# Tuning a minibinder against a DUF3859 domain-containing protein

Target, a DUF3859 domain-containing protein: MAKRSPVVEMTSYGIYKEWDSKSKHLPKIQEFTTKVPADEEIEFGFIVNIKKAKGEVIEFCIAHPGVKGKKGQTLEPFCGDLHVGSNDWDFYLGDTIQLLDPVDGFESNIGKWRMTITLNDKVIAEKTFDVYARDEGEFWKKRGF

Starting minibinder: MTREEALAKAQELLPDFEFKFVRFLRKDPPQGASFIAKPKDSDQLFEIGIRFDGRLHGVAPLG

Modelled complex:
């Protein structure tokens, strides 16, 4: 009999509404996009559905462009693991734009953010987001426009 | 960060949930923790991940 093979689908990606503290549901998609403005408390990421993997362990990783912590230190990529809770399993992976470096505002958040999910040493979901300066005038100034 | 500090962080972010600590999320030092979470007005359980320097990072319904 053939070995069970998980089925993976990314059902949404982009900017999400803040997850309500009284929520019984996953975060709600607000906008499908890979272009994310560096604005206070913007939540972005993706939702995947994974079938036929109950009891497996997934690893997730959020590789940011060099986000600074409150002491000016560059933070490590955020990685962890979770158990798959059912054979028809939804999972939101995301992050929030944060003002951790008050001198530069959101500057250290600007750049590419790579979010991945790995199962059995294989990347099963991946999305890269471009976080950019909301004020396009400031963005163009840095690029000489 | 201790288990108790991680639980306090989760409670602060999601005051309408009850939490059971599961594990620190791996990295040295730990960057977050995972929990089993139950809304106080529902039997729906979630497994959630919380980044200590941020907000909620992962949410999955259980059952």
């Amino acid at each position: 009999m053939a070995k069970r093979s998980p089925v993976v689908e990314m059902t949404s990606y982009g900017i999400y509404k803040e997850w309500d503290s009284k929520s019984k549901h996953l975060p709600k998609i607000q906008e499908f996009t890979t272009k994310v403005p560096a604005d206070e408390e913007i939540e972005f990421g993706f939702i995947v559905n994974i079938k036929k993997a109950k009891g497996e362990v997934i690893e997730f990783c959020i590789a940011h462009p060099g986000v600074k912590g409150k002491k000016g230190q560059t933070l490590e990529p955020f990685c962890g693991d979770l158990h798959v809770g059912s054979n028809d399993w939804d999972f939101y992976l995301g992050d929030t734009i944060q003002l951790l470096d008050p001198v530069d505002g959101f500057e250290s958040n600007i750049g590419k953010w790579r979010m991945t999910i790995t199962l059995n040493d294989k990347v099963i979901a991946e999305k890269t987001f471009d976080v950019y300066a909301r004020d396009e005038g400031e963005f163009w100034k840095k690029r000489g426009f | 960060m201790t288990r108790e500090e991680a639980l306090a962080k989760a409670q602060e972010l999601l005051p309408d949930f009850e939490f059971k600590f599961v594990r620190f999320l791996r990295k040295d030092p730990p960057q977050g923790a995972s929990f089993i979470a139950k809304p106080k007005d529902s039997d729906q359980l979630f497994e959630i991940g919380i980044r200590f320097d941020g907000r909620l990072h992962g949410v999955a319904p259980l059952g």

All structures and mutational effects described here come from computation, not from experiment.

## The binder's strands

The Q31I substitution, in binder strand 2, reduces predicted affinity for the target. It trades a polar amide for a branched hydrocarbon, but neither version settles into a reliable pose, so contacts cannot explain the drop. The starting design remains the current lead.

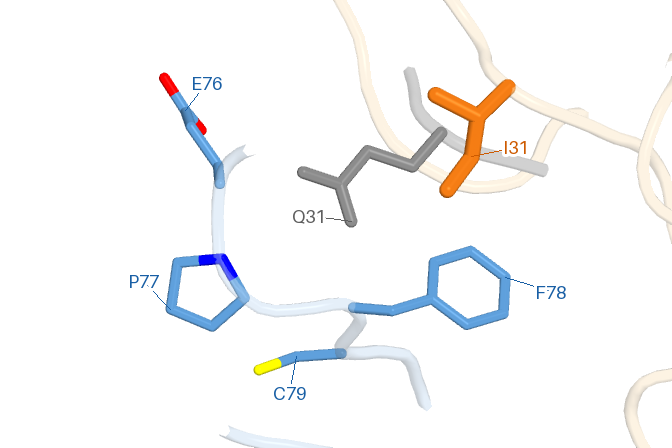
Q31I near target E76, P77, F78 and C79, with the old side chain in gray, the new one in orange and target residues in blue. These views use one predicted model apiece and draw its polar contacts as dashes; the text counts only contacts that most of the models share.

With Q31F in place, the binder is predicted to underperform the current lead. An aromatic ring here also leaves the binding mode unresolved, and Q31 stays.

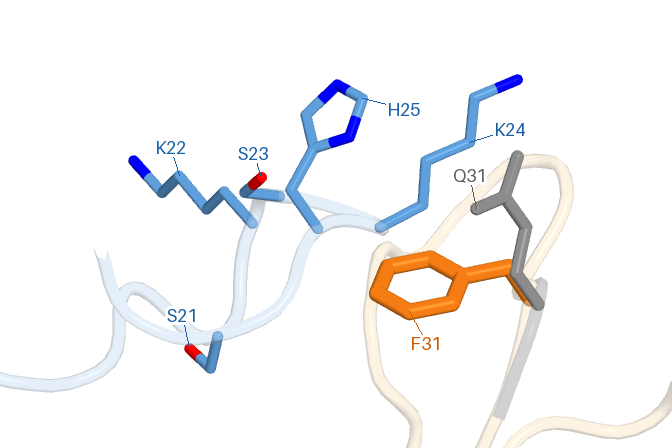
Q31F near target residues S21 to H25, with the old binder overlaid on the new pose.

Taken on its own, V59I appears to favor predicted binding strongly. A well-defined complex emerges, with I59 in binder strand 4 resting against target W19, L26, P27 and Y92 and making a backbone-to-backbone hydrogen bond with Y92. Isoleucine keeps valine's strand-friendly branching and adds one carbon, which probably fills this hydrophobic site better. The variant becomes the current lead.

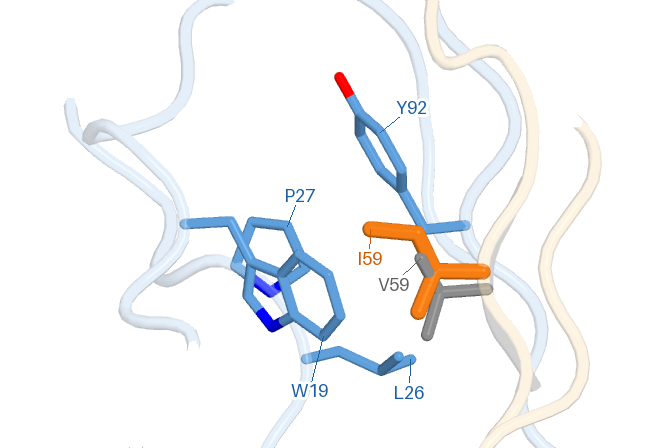
V59I beside target W19, L26, P27 and Y92.

Set against the current lead, F46Y falls far behind in the prediction. F46, in binder strand 3, lies against target W19, K24 and H25, whereas the tyrosine variant has no dependable pose. The added hydroxyl may lack room or a hydrogen-bond partner. F46 is kept.

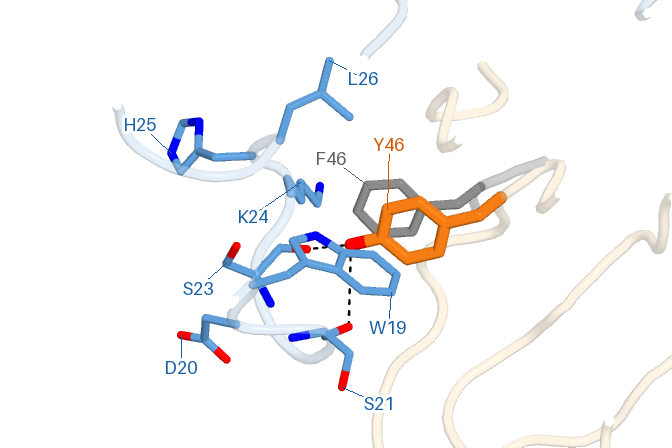
F46Y among target W19, D20, S21 and S23 to L26.

With F17Y/I59F, predicted binding weakens sharply. F17, in binder strand 1, normally contacts target W19 and S21, so both mutations enlarge residues that touch the same tryptophan. The model can no longer place the binder with confidence. Either mutation could be responsible, and both are discarded.

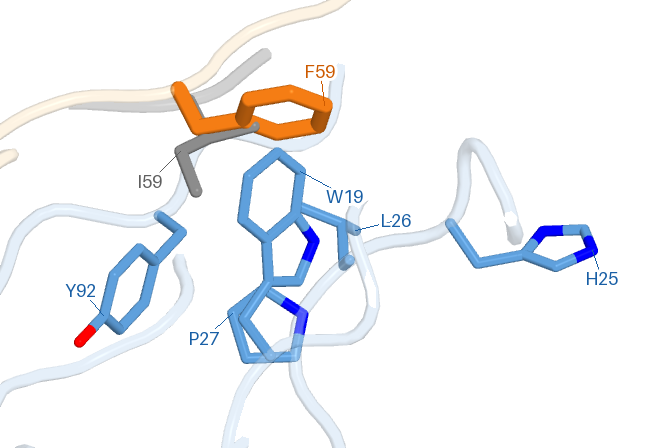
I59F beside target W19, H25, L26, P27 and Y92.

## The binder loop after strand 3 and the neighboring strands

The D53E substitution enhances predicted affinity. D53, in a binder loop, only grazes target L75. E53 lies against L75 and hydrogen-bonds to target Q73 and the backbone of K70, suggesting that one more methylene gives the same charge the reach it needs.

Other contacts shift too. Binder R55 leaves target D95 and Q98 for a salt bridge with E41 and contact with T96, and binder R26 loses its salt bridge to target E59. D53E joins the current lead.

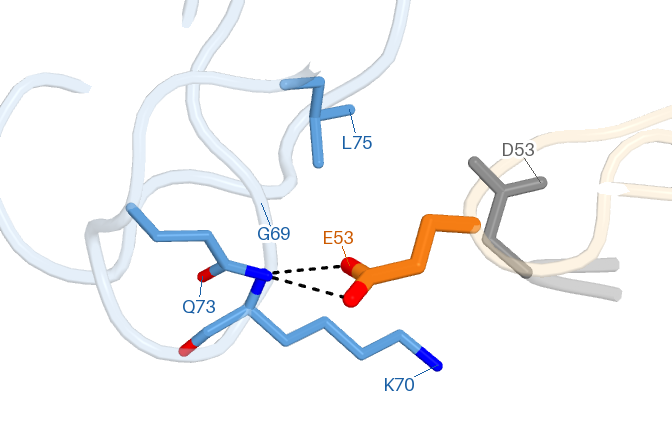
D53E beside target G69, K70, Q73 and L75.

With R55K in place, the binder is predicted to outperform the current lead. In the same loop, lysine preserves the salt bridge to target E41 and the contact with T96, and also touches Q98. Its slimmer tip may fit this polar patch more easily than arginine's broad guanidinium group. K55 is carried forward.

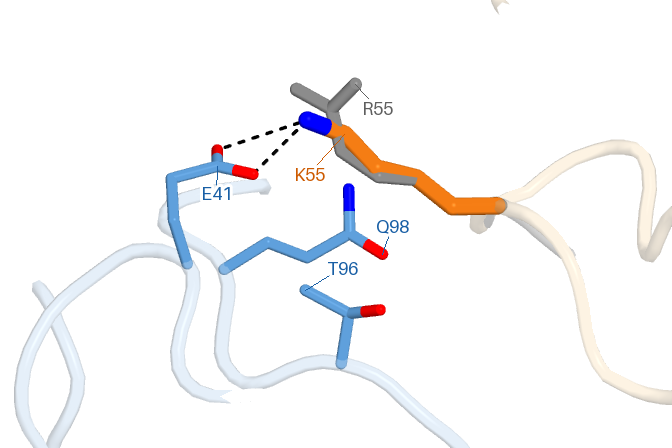
R55K beside target E41, T96 and Q98.

Taken on its own, G32K appears to disfavor binding in the model. G32, in binder strand 2, hardly reaches target F78, while lysine hydrogen-bonds to the backbone of target C79. A few contacts form elsewhere, including a salt bridge from binder R23 to target D81, but binder Q31 leaves target F78 and binder E53 leaves target L75. The new bond may not repay that rearrangement, and glycine stays.

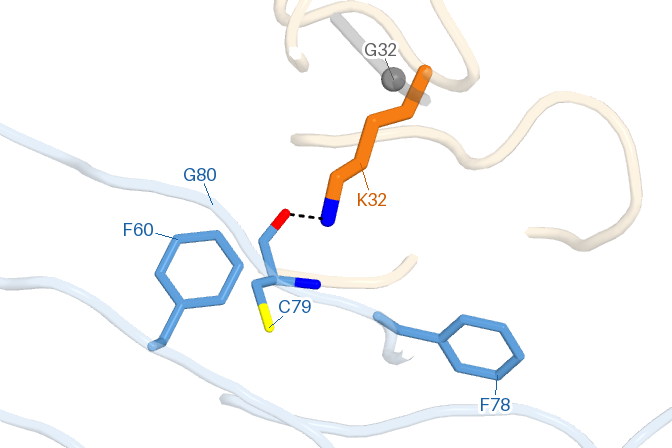
G32K near target F60, F78, C79 and G80.

Compared with the current lead, H57Q comes out about level in predicted binding. Both residues, in binder strand 4, contact target F78 and pair with the backbone of G94. Glutamine gives up histidine's contact with target F60 and gains a hydrogen bond to D95, plausibly an even trade. H57 remains for this step.

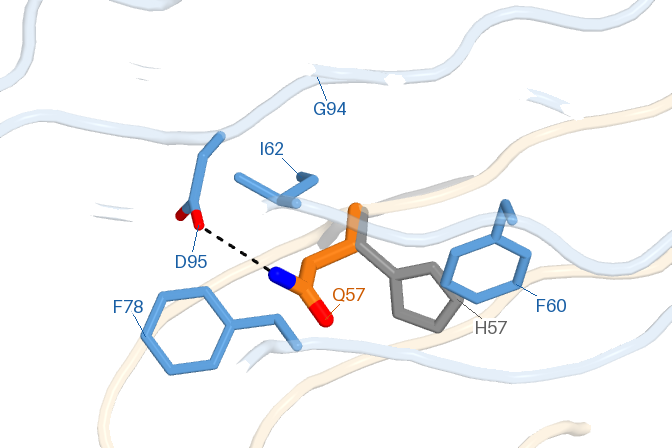
H57Q among target F60, I62, F78, G94 and D95.

With G54E/L56A, predicted binding drops steeply, and the pose becomes uncertain. In the current lead, these binder loop residues have different roles: G54 just brushes target Q98, while L56 leans on target W19. Alanine removes most of that hydrophobic side chain, and glutamate may restrict a turn that glycine allows. The two effects cannot be separated, and neither mutation is kept.

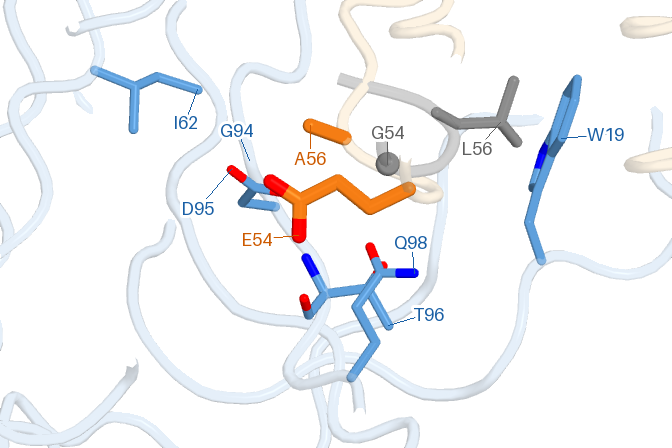
G54E/L56A overlaid on the earlier design's pose, with target W19, I62, G94, D95, T96 and Q98.

## Around target W19, K24 and F78

The F46L substitution greatly reduces predicted affinity. In the current lead, binder F46 spans target W19, S23, K24 and H25, but leucine retains only W19. A new contact between binder L25 and target F60 does not compensate. Together with F46Y, this suggests that the site prefers a broad, flat ring without a polar tip. F46 stays.

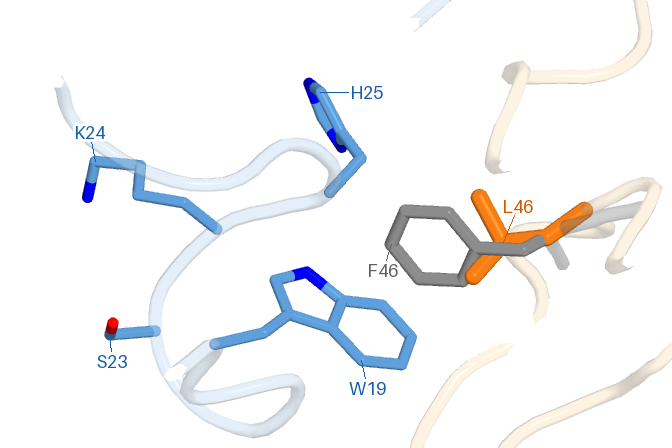
F46L beside target W19, S23, K24 and H25.

With Q31M/G54S in place, the binder is predicted to fall well short of the current lead. Binder Q31 had rested on target F78, with G54 at the edge of target Q98, but the variant has no trustworthy pose. Both positions have fared poorly before, so the cause is ambiguous, and the pair is dropped.

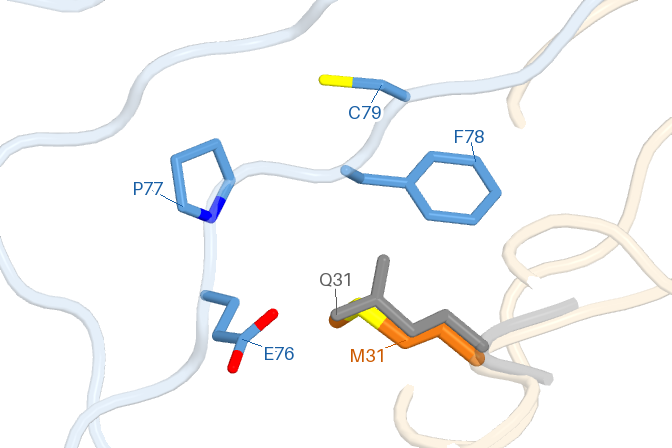
Q31M near target E76, P77, F78 and C79.

Taken together, Q44R/E53D appears to disfavor predicted binding heavily. Binder loop residue Q44 contacts target K24, whereas arginine, which shares lysine's positive charge, scarcely reaches it. D53 loses the glutamate's links to target K70, Q73 and L75 and only skims Q98. Binder F46 also loses target W19 and H25, and binder H57 loses target F60. The result agrees with the earlier advantage of E53, although R44 may contribute. The current lead is unchanged.

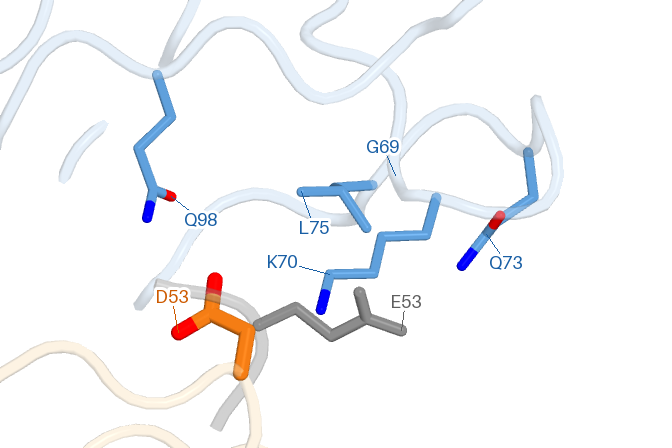
E53D with target G69, K70, Q73, L75 and Q98.

Next to the current lead, I59Y is predicted to do much worse. The defined pose, with binder I59 against target W19, L26, P27 and Y92, disappears. Valine seems too small for this site and tyrosine too bulky, a reading that also fits the earlier pair containing I59F. Isoleucine is retained.

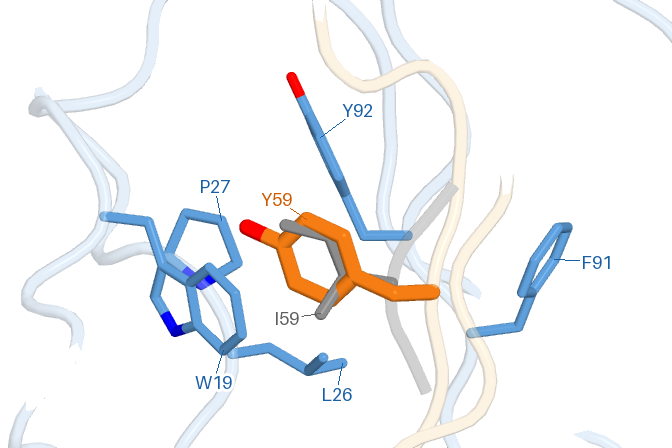
I59Y among target W19, L26, P27, F91 and Y92.

## The face opposite target F60 and the binder's flanking loops

With G49I/H57Q, predicted binding improves. G49, in binder strand 3, has no lasting contact with the target, while isoleucine reaches a hydrophobic cluster of target F60, F78, L82 and F91. Q57 again trades target F60 for D95, and the salt bridge from binder R23 to target D81 reappears. Because H57Q alone was neutral on the same design, the gain most likely comes from I49 covering this nonpolar surface. Both mutations enter the current lead.

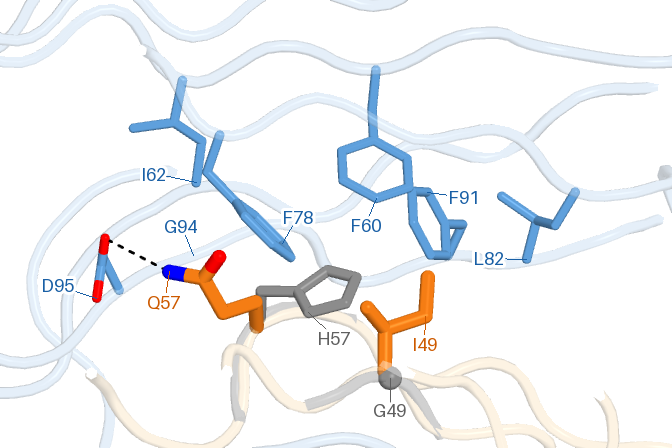
G49I/H57Q among target F60, I62, F78, L82, F91, G94 and D95.

The R26Q substitution is roughly neutral with respect to predicted affinity. Binder loop residue R26 touches target C79. Glutamine keeps that contact, adds F78 and hydrogen-bonds to the backbone of target P77 and C79. These bonds bring no clear benefit, perhaps because they merely replace bonds to water. R26 stays.

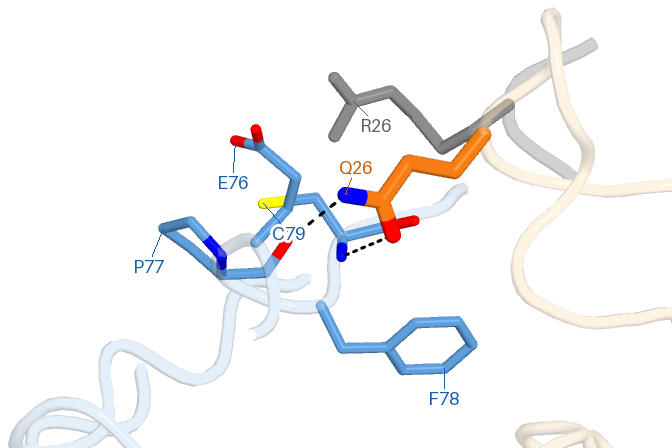
R26Q beside target E76, P77, F78 and C79.

With I49V in place, the binder about matches the current lead in the prediction. Valine holds target F60 and L82 but loses F78 and F91, while binder D16 and E47 pick up contacts with target S21 and L82, respectively. Covering part of the cluster may be enough, so this position seems more forgiving than binder position 59. I49 is kept.

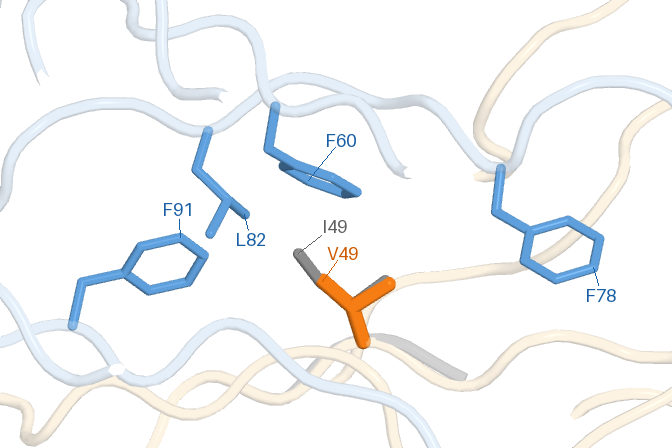
I49V beside target F60, F78, L82 and F91.

Taken as a pair, R23V/Q57S appears to favor predicted binding. In binder strand 1, R23 had a salt bridge and a backbone hydrogen bond with target D81, while valine makes no persistent contact. S57 keeps target F78 and the backbone pairing with G94, replacing the bond to D95 with another to the G94 backbone.

Binder R26 now forms salt bridges with target E59 and D81, and binder L25 meets target F60, although binder E53 loses target Q73 and binder P39 loses target S21. The rearrangement may be what helps, but neither mutation can be credited alone. Both are carried forward.

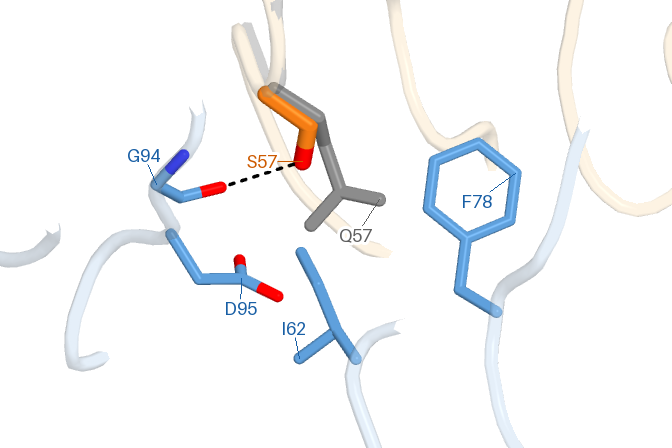
Q57S among target I62, F78, G94 and D95.

Relative to the current lead, S42F/G54T is predicted to bind less well. Binder loop residue S42 only grazes target K24, while phenylalanine covers K22, S23 and K24. T54 hydrogen-bonds to target D95 and sits more firmly against Q98 than glycine did. However, binder Q44 loses target K24 and binder E47 loses target L82. The new contacts may displace useful ones or strain a loop, and the pair is not adopted.

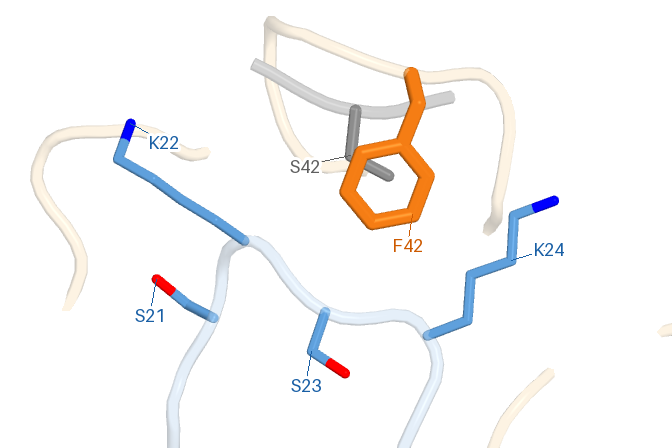
S42F beside target S21, K22, S23 and K24.

## What the predictions favor

The best design overall carries R23V/G49I/D53E/R55K/H57S/V59I. It is predicted to bind far better than the starting design, with a confidently modelled interface.

Its sequence: MTREEALAKAQELLPDFEFKFVVFLRKDPPQGASFIAKPKDSDQLFEIIIRFEGKLSGIAPLG

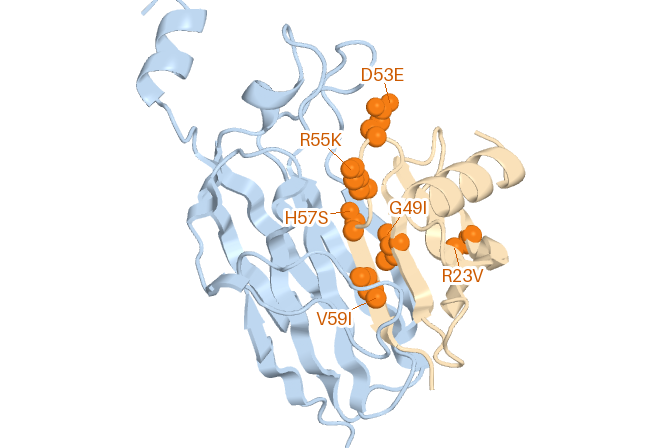
The final complex, with the target in pale blue, the binder in pale orange and side chains that differ from the start as orange spheres.

The predictions favor hydrophobic coverage of two target patches. Around target W19, the binder supplies L14, F17, F46, I48, L56 and I59. Position 59 does best with isoleucine, which also reaches target L26, P27 and Y92, and position 46 with phenylalanine. At the cluster of target F60, F78, L82 and F91, binder position 49 favors a branched aliphatic side chain, either isoleucine or valine.

Binder strand 4 pairs with the backbone of target Y92 and G94, and position 57 accepts histidine, glutamine or serine. Around this core, the models favor glutamate at binder position 53 to reach target K70 and L75, and lysine at 55 opposite target E41. Binder R26 pairs with target E59 and D81, and binder R51 with target D95, though R51 was never varied.

The predictions argue against aromatics at binder position 59, tyrosine or leucine at 46, aspartate at 53 and lysine at 32. Hydrophobic replacements for Q31 also fare poorly, though without reliable poses to show why. Every variant that replaces G54 does worse, but always alongside a second mutation, so that glycine is worth keeping provisionally. Throughout, a new contact is best judged together with whatever it displaces.